Side-chain substitutions in a minibinder against a RidA family protein

A phenylalanine on a loop stands out at this site on a RidA family protein from Pseudomonadota: it is the one aromatic residue in a surface rich in charged side chains. The binder designed against it was a helical minibinder of 74 residues. All the structures and outcomes here were predicted by computation, and none was measured.

Target: MSQLEDKNFLNPQSMPKPFGYSQIVVTGPGRTVYVAGQIALDAQGQLVGAGDIRAQTEQVFRNLQAAMQAAGGDLGDIVKLTVFMVDVGALAIFREVRDRFIKPGPRVPASSLVQVSALFRPEFLIEIEAIGHVAA

Starting binder: RAAFVQRLKAKGTLTREDYEELYEVYYEVFDEFYAAEEGGSPGDRARAAELLQLLRVIYELMSAYEKAQWRASQ

That phenylalanine is target F19. In the starting model, binder helix 2 ran from the loop carrying F19 to the target's K103 and P104 loop. Binder helix 3 lay along the helical target residues A92, R95, E96 and D99. Each mutant was made from the best design so far and compared with it.

1. F30->Y ranked worse than the starting design. Binder F30, on helix 2, had rested against target D99 and P104. Tyrosine adds only a hydroxyl to that ring, but the mutant could not be placed reliably on the target, so the contacts offered no explanation.

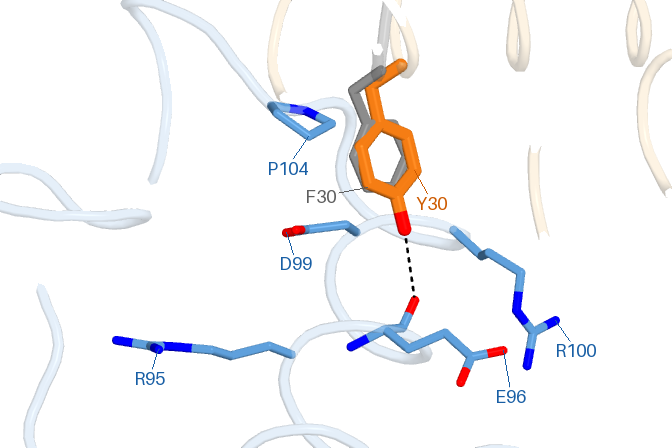
F30->Y, with the old side chain in gray, the new one in orange, and target R95, E96, D99, R100 and P104 in blue. These views use one predicted model apiece and draw its polar contacts as dashes; only those that persist from model to model count as bonds in the text.

2. With L52->Y, predicted binding was weaker. The leucine on binder helix 3 had leaned on target E96, and the mutant's position on the target was uncertain. A large, rigid ring may have fitted poorly in the space the leucine occupied.

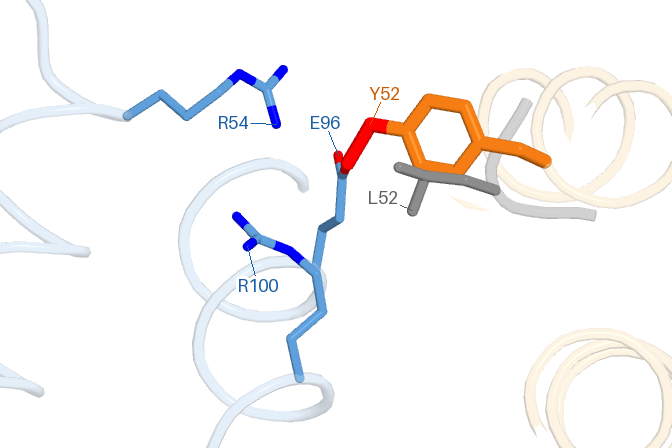
L52->Y beside target R54, E96 and R100.

3. E66->M scored below the starting design. Binder E66, on helix 3, had formed a salt bridge with target R95. No dependable complex was predicted, but methionine is uncharged, so loss of that pairing was a likely cause.

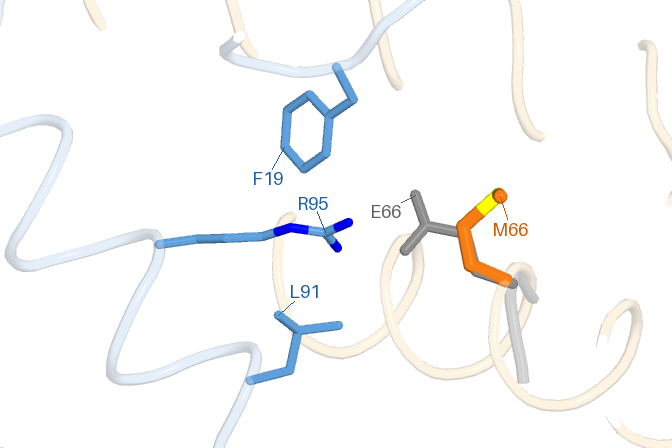
E66->M laid onto the earlier design's pose, with target F19, L91 and R95.

4. Predicted affinity decreased with R56->A + E60->M. On binder helix 3, R56 had made a salt bridge with target E96 while sitting near the like charge of target R54, and binder E60 had touched target A92. Alanine would remove the attraction along with any repulsion. With two substitutions and no reliable binding mode, the cost could not be assigned to either.

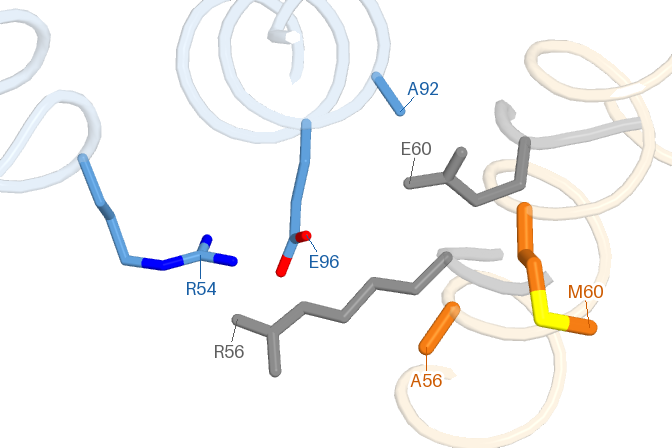
R56->A + E60->M with target R54, A92 and E96.

5. K67->I ranked better and became the best design so far. The lysine, late in binder helix 3, had made no steady contact, whereas isoleucine grazed target V88 and G89. A nonpolar side chain probably suited this uncharged patch. Farther away, binder E20 met target F19, and binder Y23 gained hydrogen bonds to the backbone of target F19 and G20. Binder F33 left target R100, and binder Y34 lost its hydrogen bonds to the backbone of target D99 and R100.

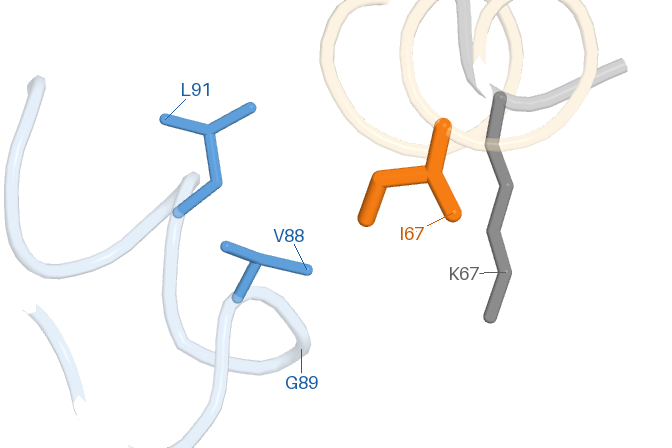
K67->I beside target V88, G89 and L91.

6. Predicted binding was far weaker with E60->V. Binder E60 had lain against target A92, and the mutant had no convincing placement. That modest contact hardly explained so large a drop. Valine's poor fit to helices, or the loss of negative charge, may have contributed.

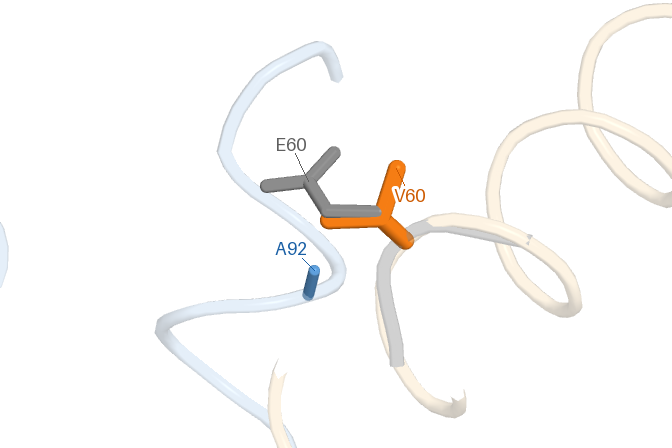
E60->V next to target A92.

7. Y34->D scored far above the best design so far and was carried forward. The tyrosine on binder helix 2 had simply lain against target K103. Aspartate kept that contact and added a salt bridge, which suggested that this lysine was better served by an opposite charge than by a ring. Binder F30 also reached target K103, binder F33 returned to target R100, and binder M62 met target R95.

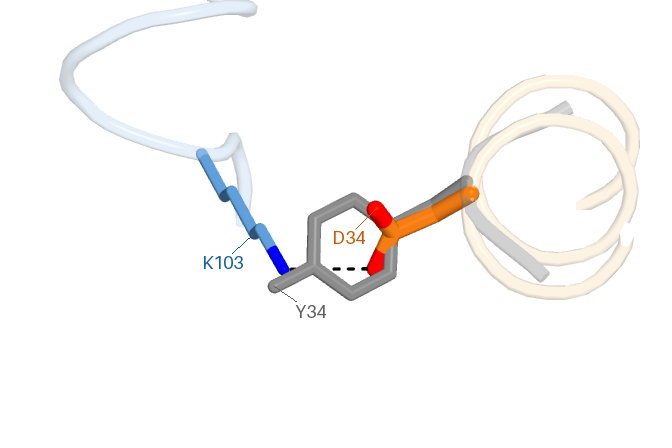
Y34->D with target K103.

8. The modelled interface improved with M62->L, and the substitution was kept. The methionine on binder helix 3 had pressed against target R95, which leucine only brushed, so the local contact did not explain the gain. Elsewhere, binder W70 reached target Q115, while binder Y23 stopped packing against target G20 and binder F33 eased away from target R100. The shorter side chain may have let the helix settle differently.

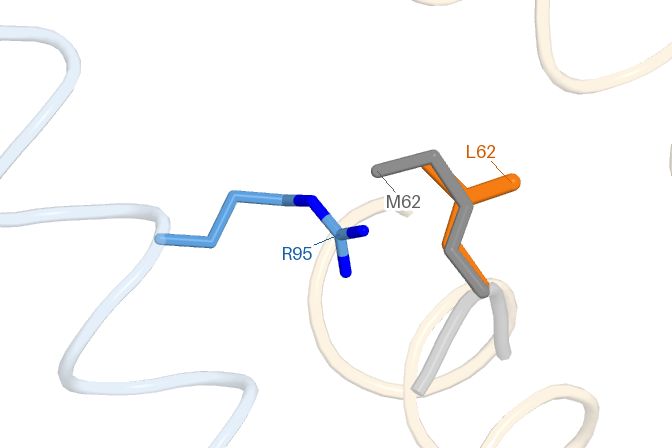
M62->L next to target R95.

9. S63->R ranked far worse. Binder S63, on helix 3, had nestled against target L91 and A92, hydrogen bonding to the A92 backbone and to target R95. The mutant gave no trustworthy complex. Arginine was probably too large for this spot, and it would also bring a positive charge close to R95.

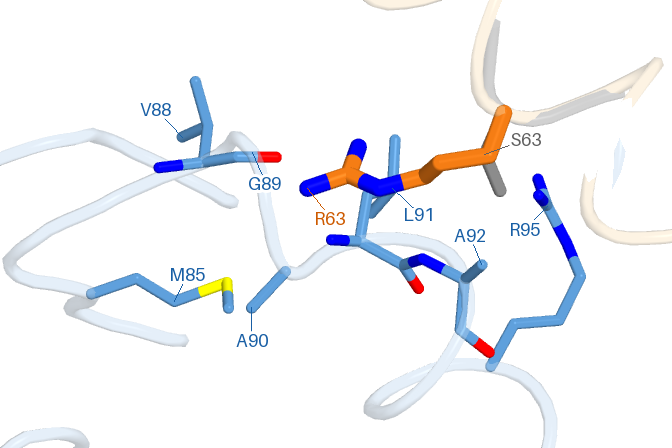
S63->R laid onto the earlier design's pose, among target residues including V88, L91, A92 and R95.

10. D31->Q left predicted binding about the same and was not kept. Neither side chain at this position on binder helix 2 made steady contact with the target, consistent with its charge mattering little to the interface.

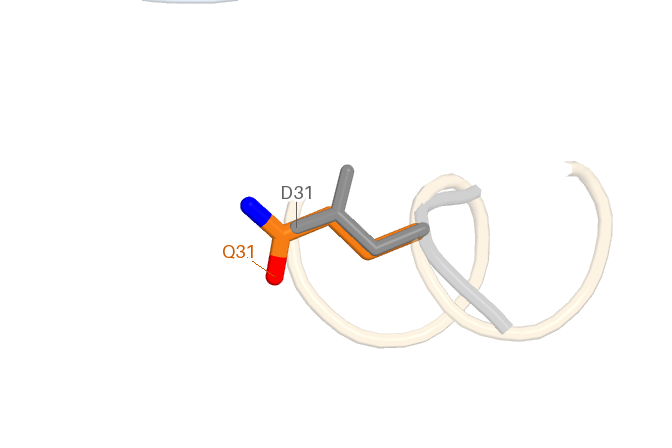
D31->Q, with no target residue close enough to be drawn.

11. With Y23->D, the modelled interface deteriorated. Y23, on binder helix 2, had lain against target F19 and hydrogen bonded to the backbone of target G20. Aspartate still touched F19 but lost the bond, and a small charged group was probably a poor partner for the ring. Binder L62 gained packing against target R95, but binder S63 lost its hydrogen bond to that arginine, and binder W70 left target Q115.

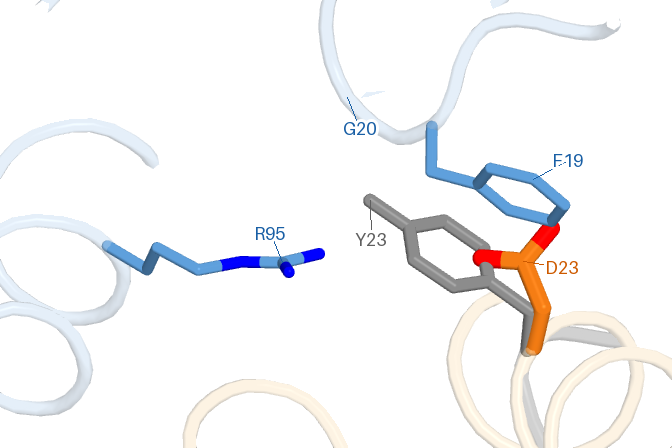
Y23->D with target F19, G20 and R95.

12. Predicted affinity decreased sharply with Y19->W + S63->I. On binder helix 2, tryptophan contacted target F19 as the tyrosine had. Isoleucine lay against target L91, A92 and R95 but could not make the serine's hydrogen bonds. Binder R16 and E20 left target F19 and binder E66 left target L91, although binder F33 and L52 picked up target R100 and E96, respectively. The missing hydrogen bonds were a plausible cause, but the tryptophan could have contributed too.

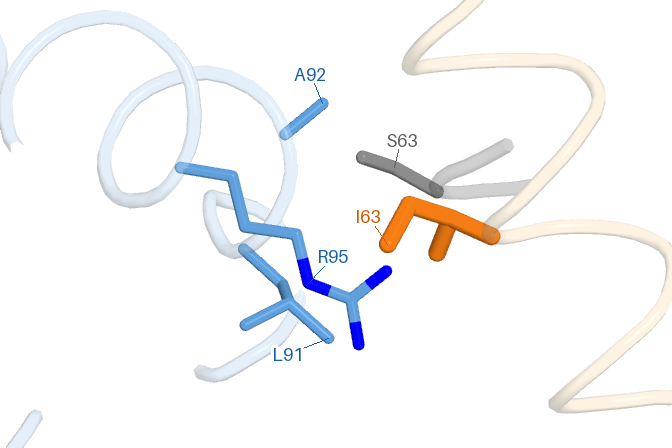
S63->I beside target L91, A92 and R95.

13. Q6->E + F33->Y scored about level with the best design so far, which stayed in place. Position 6, on binder helix 1, had no steady target contact in either form. F33, on binder helix 2, had only skimmed target R100, and tyrosine made no lasting contact, so there seemed to be little at stake at either position.

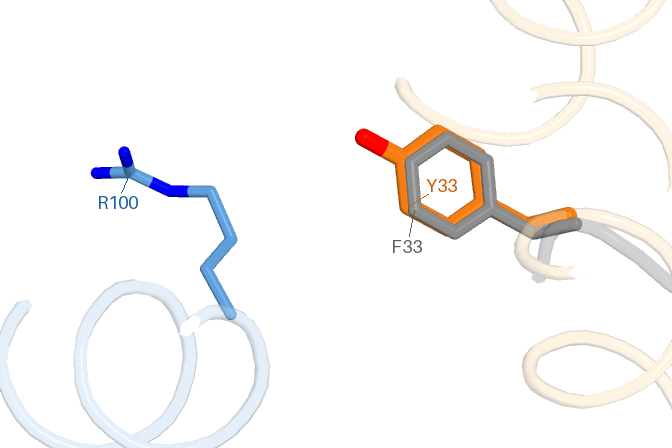
F33->Y near target R100.

14. Y19->F + Y23->I ranked worse. Both new binder side chains touched the target's F19, but the hydrogen bond from binder Y23 to the backbone of target G20 was gone. Binder Y26, Y27 and L62 gained contact with the target phenylalanine as binder R16 and E20 lost it, and binder E66 left target L91. As in mutant 11, the lost hydrogen bond may have mattered, though this pair did not isolate it.

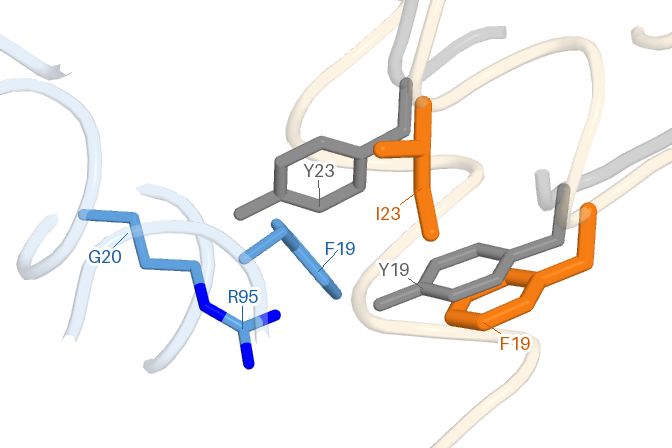
Binder Y19->F + Y23->I with target F19, G20 and R95.

15. E66->Y scored far below the best design so far. Binder E66 had rested on target L91 and paired with target R95, and the mutant could not be positioned with any certainty. Like methionine in mutant 3, tyrosine removed the negative charge, again pointing to the salt bridge. Its bulk may have added to the cost.

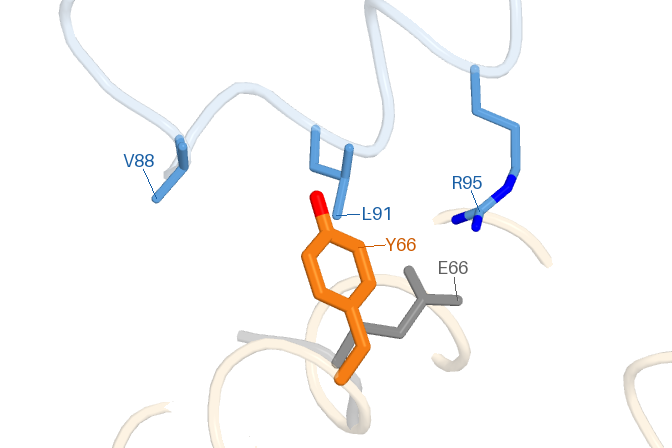
E66->Y laid onto the earlier design's pose, with target V88, L91 and R95.

16. Predicted binding was stronger with F30->Y + E66->D, and both were carried forward. Binder Y30 kept the ring's contacts with target D99, K103 and P104 and added a hydrogen bond to the D99 backbone. Binder D66 gave up target L91 but held the salt bridge with target R95, and binder Y23 again packed against target G20. F30->Y alone had ranked worse in mutant 1, so either its effect depended on the surrounding substitutions or the aspartate outweighed it. Neither could be credited separately.

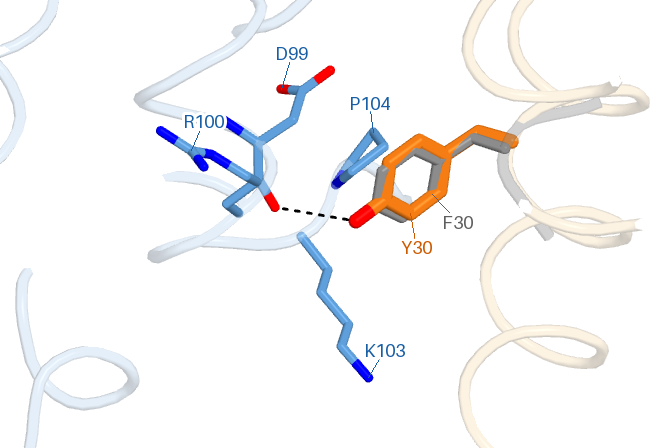
F30->Y with target D99, R100, K103 and P104.

17. The modelled interface deteriorated with R56->K + W70->A, both on binder helix 3. Lysine kept the positive charge and still touched target E96, but did not reproduce the arginine's salt bridge. Alanine lost the tryptophan's contacts with target V88 and Q115. Either loss, or both, could have accounted for the result.

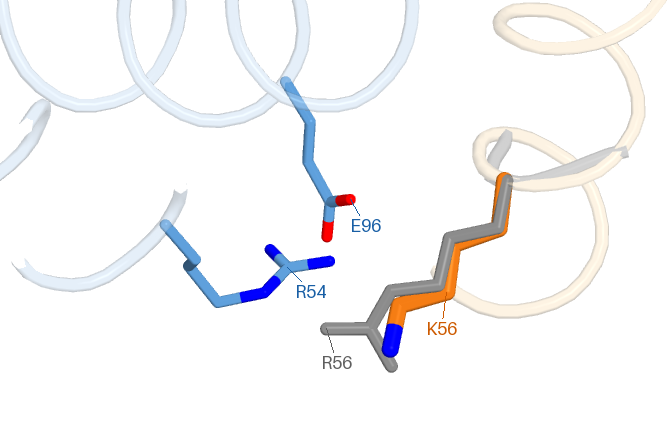
R56->K beside target R54 and E96.

18. Y59->A + S63->V ranked far worse. Y59, on binder helix 3, had spread across target A92, R95, E96 and D99 and hydrogen bonded to D99, while binder S63 had bonded to target R95 and the A92 backbone. No reliable complex emerged. Removing a broad ring and both hydroxyls probably undermined the middle of the interface, though the share of each substitution was unknown.

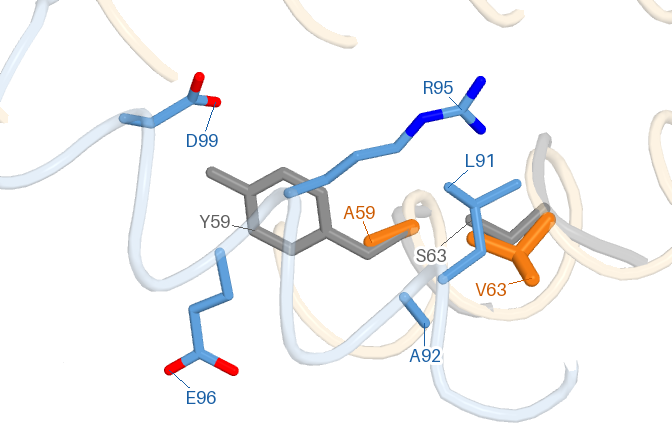
Y59->A + S63->V laid onto the earlier design's pose, with target L91, A92, R95, E96 and D99.

The best design overall was mutant 16, which carried F30->Y + Y34->D + M62->L + E66->D + K67->I. It ranked far better than the start, and its interface was predicted with confidence.

Final binder: RAAFVQRLKAKGTLTREDYEELYEVYYEVYDEFDAAEEGGSPGDRARAAELLQLLRVIYELLSAYDIAQWRASQ

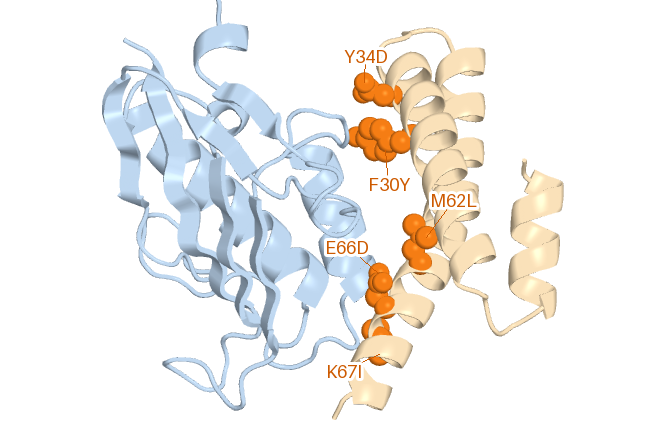
The whole final complex, with the target in pale blue, the binder in pale orange and the side chains that differ from the start as orange spheres.

For a binder to this target, the predictions favored acidic side chains opposite two basic residues: aspartate at binder position 34 for target K103, and aspartate or glutamate at 66 for target R95. Along helix 3, they favored leucine at 62 and a nonpolar isoleucine at 67, beside target G89 and L91. The best design also kept a small, hydrogen-bonding serine at 63, tyrosine at 59 across the target helix, arginine at 56 for target E96, and tryptophan at 70 for target V88 and Q115, although the last three were only changed in paired substitutions.

On helix 2, the predictions favored tyrosine at 23, which both met target F19 and hydrogen bonded to that loop's backbone. Binder tyrosines 26, 27 and 30 covered target P104, with Y30 supported only in the final combination. The things to avoid, by these predictions, were larger side chains at 63, uncharged ones at 66, valine in place of glutamate at 60, tyrosine at 52, and loss of the tyrosine at 23.